# Fitting a minibinder to a DUF433 domain-containing protein

The surface of this target, a DUF433 domain-containing protein from the Terrabacteria group, mixes greasy side chains with acids and bases. That poses an awkward chemical problem: a binder has to cover nonpolar patches without stranding the neighboring charges away from water.

Target sequence: MPRSVPVSVRLKAETYRLARELARRTSRPLSAIVSELAEEAFRMRRHPGIAFAGPPGDRRARVEGTGLDVWEVIAVYRACREDIDRTRRVLEHVTPRQIEAALRYCRAYPEEIDALVAENERSREEWERLYPHLAPLSG

Starting 68-residue binder: MVFLKLQGGEPRILDINKMDVDDIAKERDKFKEDAREVLKAKGLEELIPELDRNPISFARKYMKKLYQ

Structure prediction before any mutation:
């Protein structure tokens, strides 16, 4: 099966106008905008407490009401030895239910979340290489 | 995941995987306070709510603004 499947859809005039304007502003194809929004809508229906934020082409799952992306919550959770109570001591405004929502989303999309966590670690490592005189203190 | 210290010595990166949770909370709070002062000095107070929500992610995202 191809990775994606073409479909034809009819959009109401207002929906088309909004999608076209977003496509123009971001220099992305209209089809990419519509496809991205459709995928997010289905994921939100399957994952209560999860929304999406960020510019087109760089949309990230977010734990609703927290201002935090799912990958951010997961990264802290893992650093806290996968203990919800320890996680909440670092992220004081996040409830156990919100952490659990992030965990369920991560189980459904582990490659997406792991890639974002890994990207964050690579960015940190690149910063350390560029500025070695600011080297980290171990432990 | 690490925090950067912005005052009281050379900047550094902490490995929170090796720290007790109480020490992580202390360093998080110290970073938030230090970063808050830097943001005020640079006229970037509008970023303080983002800092308060996740100081760890904030440090990574705004490292250049905080350090320069």

Nothing was measured in a lab; every structure and effect here was computed by a prediction model. Each step changed the best binder so far, called the parent.

## Step 1: N54→W

Binder N54 sat in a loop, with no assignable contacts because the starting design had no reliable pose. In the presence of N54→W, predicted binding appeared diminished. The variant's placement was also uncertain, leaving no structural explanation.

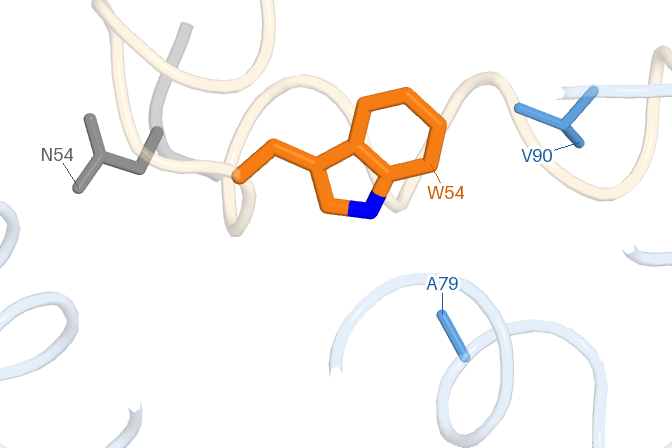
N54→W near target A79 and V90, with the old binder overlaid on the new pose (old side chain gray, new one orange, target residues blue). These views use one predicted model apiece and draw its polar contacts as dashes; only those that persist from model to model count as bonds in the text.

## Step 2: V21→Q, A25→W, R53→Y and S57→K

These changes covered all three binder helices, at positions with no established partners. The variant was predicted to engage the target less strongly than the parent did. No dependable pose emerged, and no single change could be blamed.

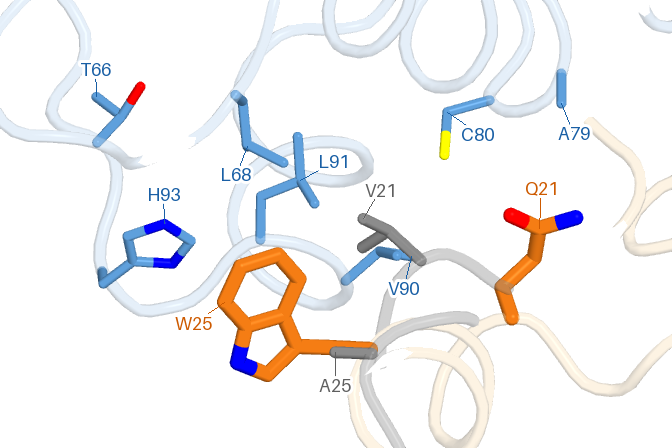
V21→Q and A25→W near target L68, C80 and V90, with the old binder overlaid on the new pose.

## Step 3: D22→A

D22 was an acid on the binder's first helix, its contacts still unknown. The model suggested that D22→A left affinity lower than before. With neither version convincingly docked, the cause was unclear.

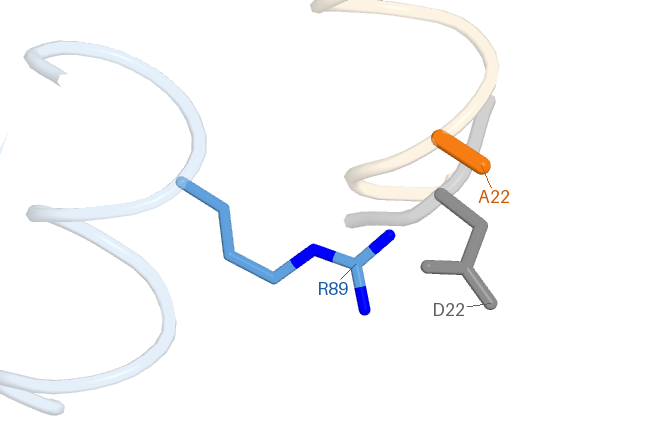
D22→A beside target R89.

## Step 4: M1→I, R12→K, N17→V and R60→K

These positions spanned the binder's loops, second strand and third helix, again without known partners. Introducing the set was predicted to lower binding. The pose remained unresolved, so the starting design stayed the parent.

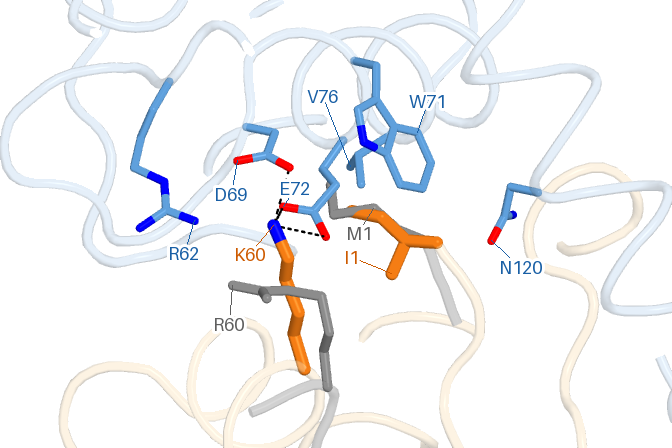
M1→I and R60→K near target W71, E72 and V76, with the old binder overlaid on the new pose.

## Step 5: A25→I

A25 offered just a methyl group on the first helix and had no defined contacts. A25→I was expected to raise affinity greatly, and was carried forward.

A credible pose appeared, with I25 against target R89 and V90. Isoleucine probably supplied enough hydrocarbon to cover the valine and the arginine's nonpolar stem. Bulk alone may not suffice: tryptophan here had given no clear pose in step 2, albeit alongside other changes.

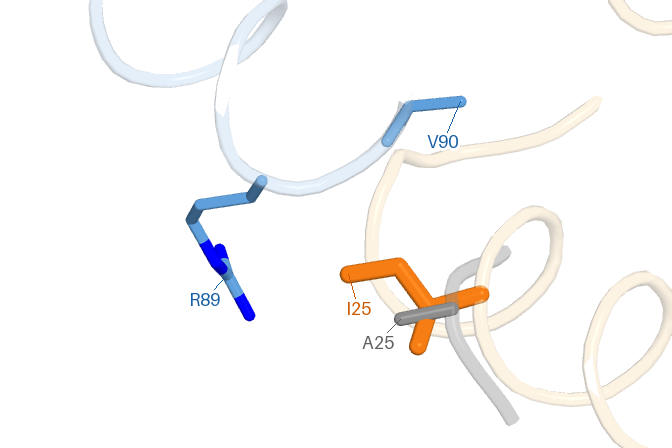
A25→I with target R89 and V90.

## Step 6: K30→R

K30, on the first helix, made no consistent contact with the target. After K30→R, the modelled binder held on far more tightly than the parent did, and the change was kept.

R30 had no steady partner either. Elsewhere, binder M1 moved from target R124 to W71 and E72, and binder V2 picked up R124. Binder F3 lost its packing on W127, and binder E10 its hydrogen bond to H133. The benefit was presumably indirect; the contacts did not reveal its cause.

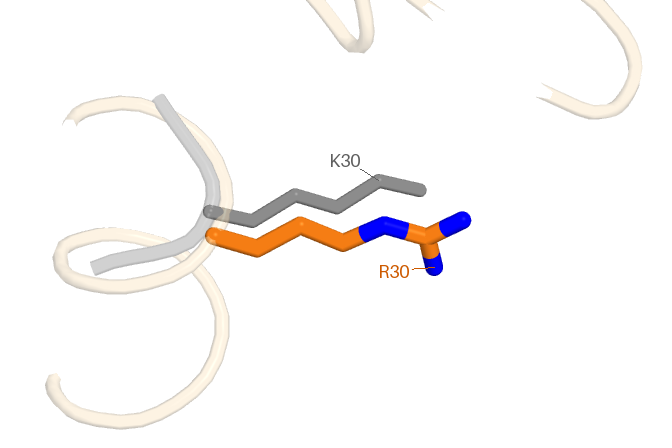
K30→R, with no target residue close enough to draw.

## Step 7: L14→S

L14, on the second strand, had no lasting target contact. In the presence of L14→S, predicted binding appeared sharply diminished.

Serine found no partner, while binder R53 came away from target T66 and H93. Leucine may have supported the binder's own fold, which a small polar side chain would do poorly.

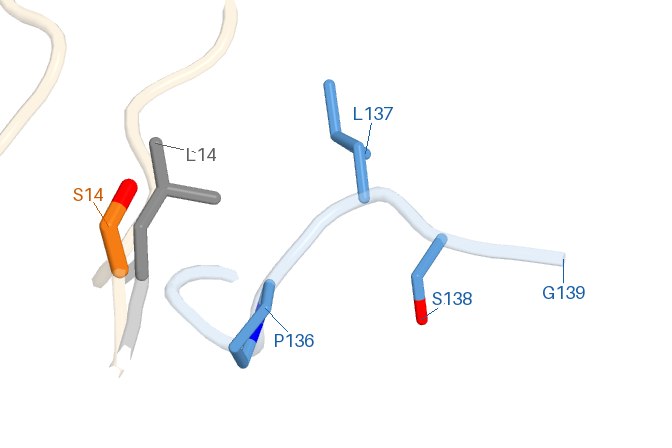
L14→S with target residues P136 through G139.

## Step 8: M1→H, R12→S, I13→L and N54→Q

Binder M1 lay against target W71, E72 and V76, R12 against L137, and I13 against R124 and W127. Binder N54 packed on L68 and hydrogen-bonded to H93 and the T66 backbone. The variant was predicted to engage the target far less strongly than the parent did.

S12 and L13 retained their partners, but H1 only grazed the surface and Q54 kept just the L68 packing. Binder D15 also lost its salt bridge to R124, and N17 its hydrogen bond to E121. Positions 1 and 54 were plausible culprits, though neither was isolated here.

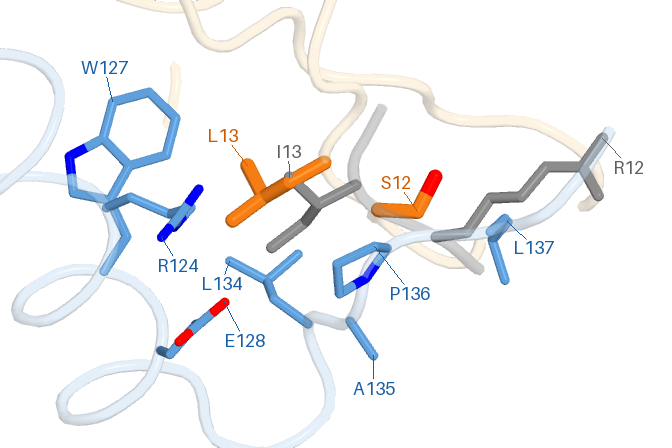
I13→L and R12→S near target R124, W127 and L137.

## Step 9: R60→I

R60, on the third helix, rested on target W71 and formed a salt bridge with E72. The model suggested that R60→I left affinity about where it was, so the parent stayed.

I60 merely brushed W71, E72 and N120. The salt bridge seemed dispensable, perhaps because pairing charges barely repaid the cost of pulling them from water.

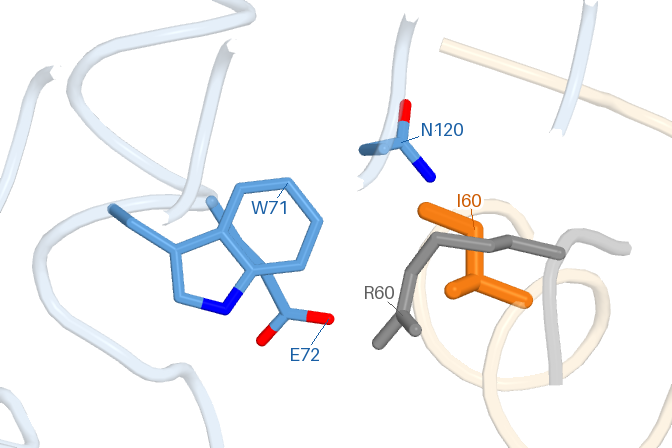
R60→I with target W71, E72 and N120.

## Step 10: R28→Q

R28, on the first helix, hydrogen-bonded to the backbone of target R89 and V90, and both packed and formed a salt bridge with E92. Introducing R28→Q was predicted to lower binding substantially.

Q28 kept only the bond to V90, and the binder's acidic D29 ended up near E92. Binder M1 and N54 lost contacts too. Shorter and neutral, glutamine apparently could not serve both the backbone carbonyls and the acid.

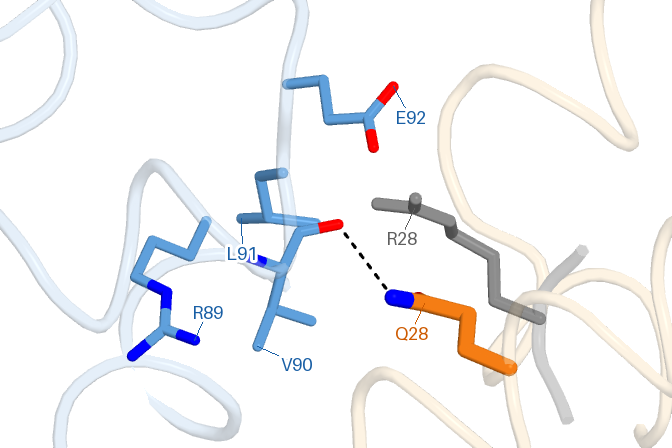
R28→Q with target R89, V90 and E92.

## Step 11: K64→Y

K64, on the third helix, only skimmed target W127. K64→Y was expected to leave affinity essentially intact, and was not adopted.

Y64 brushed W127 and Y131. Its ring probably buried too little surface against those aromatics to matter.

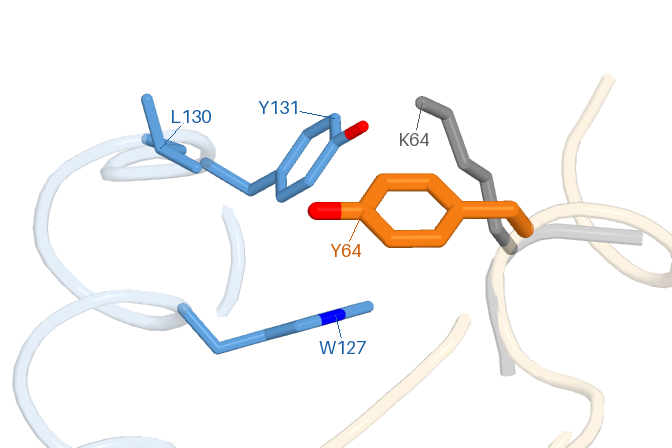
K64→Y with target W127, L130 and Y131.

## Step 12: K5→A, Q7→E, D52→E and R60→I

Binder K5 and Q7 on the first strand and D52 on the second helix lacked steady target contacts; R60 still touched W71 and E72. After these changes, the modelled binder held on more tightly than the parent did, and all four were carried forward.

I60 packed on W71 without the salt bridge, and the other three still had no regular partners. Binder V2 gained packing and a backbone hydrogen bond with N120, and L4 reached W127, while Y67 let go of H133 and L134. The first strand may have seated better. R60→I alone had made little difference, so the gain likely required at least one companion change.

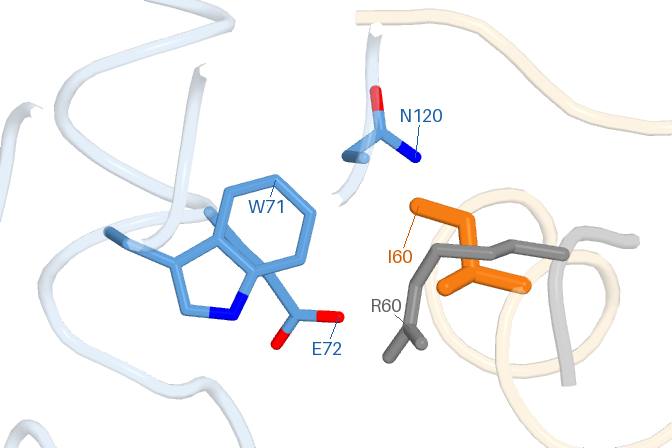
R60→I with target W71, E72 and N120.

## Step 13: I24→T, R28→W, N54→L and Y67→H

Binder I24 packed on target V90, and Y67 on Y131. R28 held E92 and the R89/V90 backbone, while N54 contacted T66, L68 and H93. In the presence of these changes, predicted binding appeared severely diminished.

The model could no longer place the binder reliably. Losing arginine might have been enough, given step 10, but threonine also offered less nonpolar surface, and leucine could not make asparagine's hydrogen bonds.

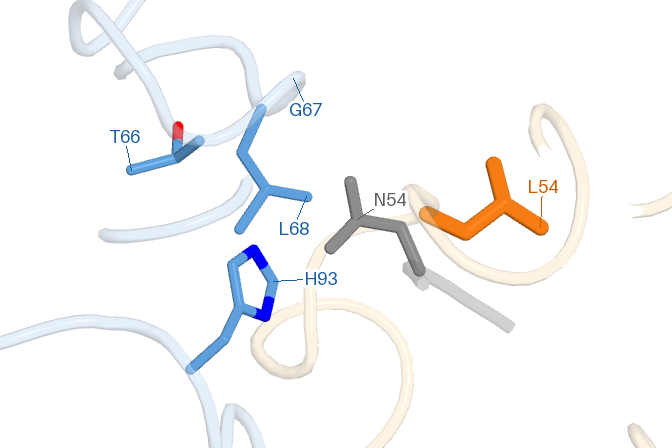
N54→L near target T66, L68 and H93, with the variant overlaid on the earlier design's pose.

## Step 14: E10→Q, P11→S, V21→D and R53→S

Binder E10 grazed target H133, P11 lay on Y131 and L134, and V21 packed on C80, R86 and R89. Binder R53 rested on T66 and H93 and hydrogen-bonded to the G65 backbone. The variant was predicted to engage the target much less strongly than the parent did.

The pose shifted, leaving Q10, S11 and S53 without steady contacts. D21 formed a salt bridge with R89, but that apparently could not offset the packing lost across several positions.

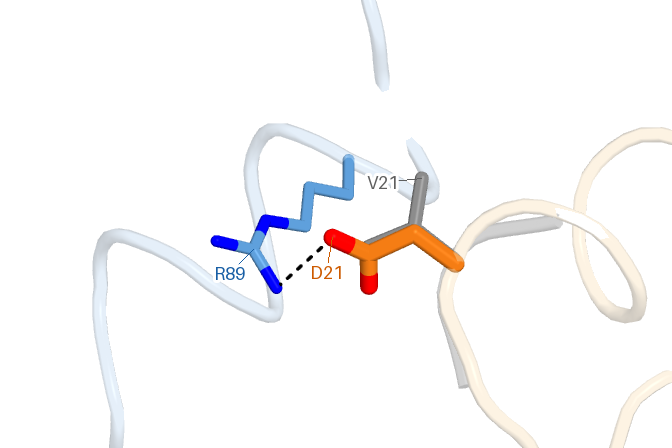
V21→D beside target R89, with the old binder overlaid on the new pose.

## Step 15: R12→I

R12, on the second strand, made only glancing contact with target L134. The model suggested that R12→I left affinity roughly where it was, and the parent was retained.

I12 touched L134 just as lightly, and binder I25 slipped off V90. Position 12 was probably too peripheral for a nonpolar side chain to pay off.

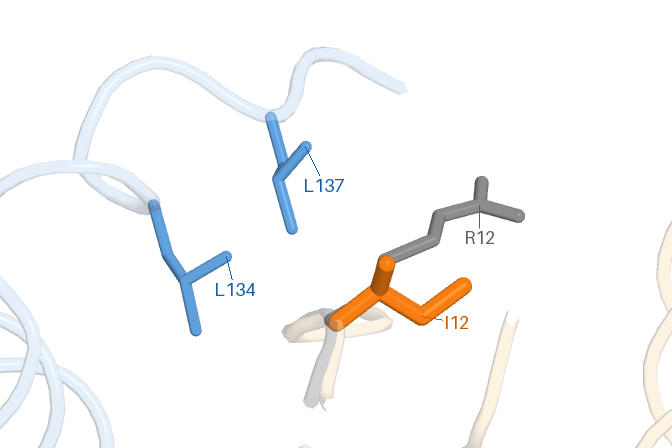
R12→I with target L134 and L137.

## Step 16: R28→A

R28 still linked target E92 with the backbone of R89 and V90. Introducing R28→A was predicted to lower binding drastically.

No trustworthy pose remained. Together with the glutamine result, this single change suggested that arginine's reach, charge and hydrogen-bond donors anchored the helix.

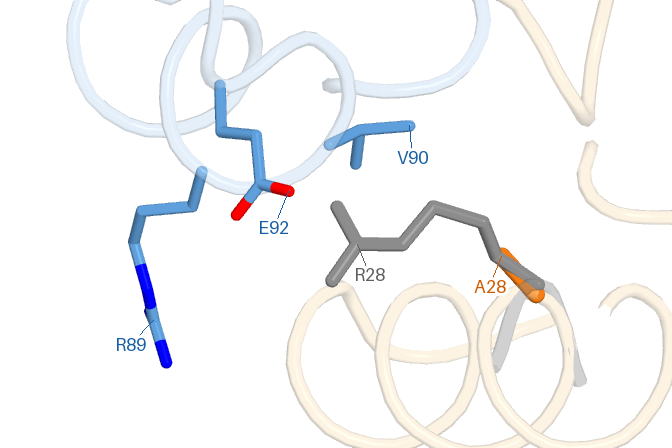
R28→A with target R89, V90 and E92.

## Step 17: M1→I

Binder M1 packed on target W71, E72, A75 and V76, and its backbone hydrogen-bonded to E121. M1→I was expected to lower affinity.

I1 kept A75 and the backbone bond but lost the rest, and binder V2 stopped packing on N120. The shorter, branched isoleucine probably could not follow the surface as flexible methionine had.

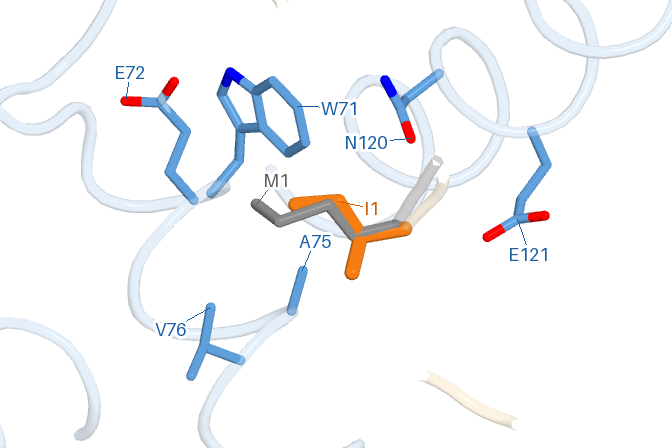
M1→I with target W71, E72, A75, V76 and E121.

## Step 18: M1→N

The parent's M1 again covered target W71, E72, A75 and V76, with its backbone bonded to E121. After M1→N, the modelled binder held on more loosely than the parent did.

N1 only grazed A75, V117, N120 and E121, much like histidine earlier, and binder V2 lost its hold on N120. Taken together, the substitutions suggested that this patch needed both reach and nonpolar character.

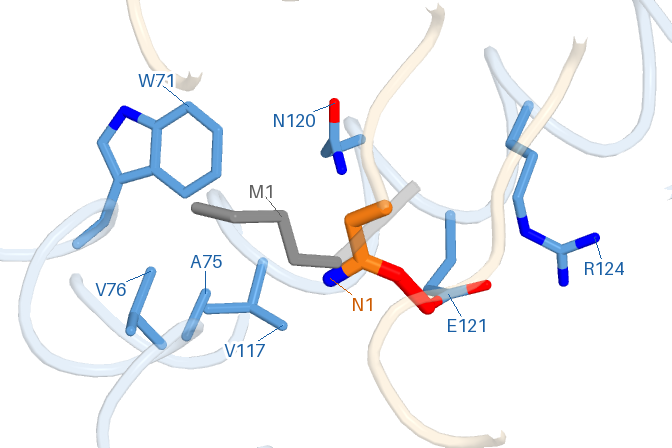
M1→N with target W71, A75, V76, N120 and E121.

## The resulting binder

The best design came from step 12, carrying K5→A, Q7→E, A25→I, K30→R, D52→E and R60→I. It had a confidently modelled interface and far better predicted binding than the start.

Final sequence: MVFLALEGGEPRILDINKMDVDDIIKERDRFKEDAREVLKAKGLEELIPELERNPISFAIKYMKKLYQ

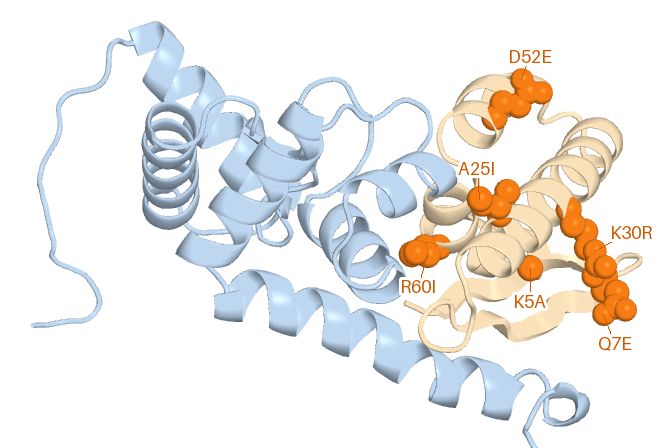
The final complex, with the target pale blue, the binder pale orange and side chains differing from the start as orange spheres.

## What this target wanted

The predictions most clearly favored isoleucine at binder position 25, against target R89 and V90; arginine at 28, joining their backbone to E92; and a long, flexible, nonpolar methionine at 1, over W71 and V76. They also favored R30 and L14, although neither steadily touched the target.

Other contacts had weaker support, having been changed only in groups or not at all in the docked binder. Binder V21 and I24 extended the first helix's nonpolar face, while V2, L4, P11 and I13 covered the target's R124-to-L134 stretch. Binder R53 and N54 supplied hydrogen bonds around target G65, T66 and H93, and binder D15 and D22 paired with R124 and R89, respectively.

Binder positions 12, 60 and 64 tolerated the single changes tried, without gaining from them. The predictions argued against removing the arginine at 28, putting a shorter or polar residue at 1, replacing L14 with a small polar one, or giving up broad packing for a new salt bridge.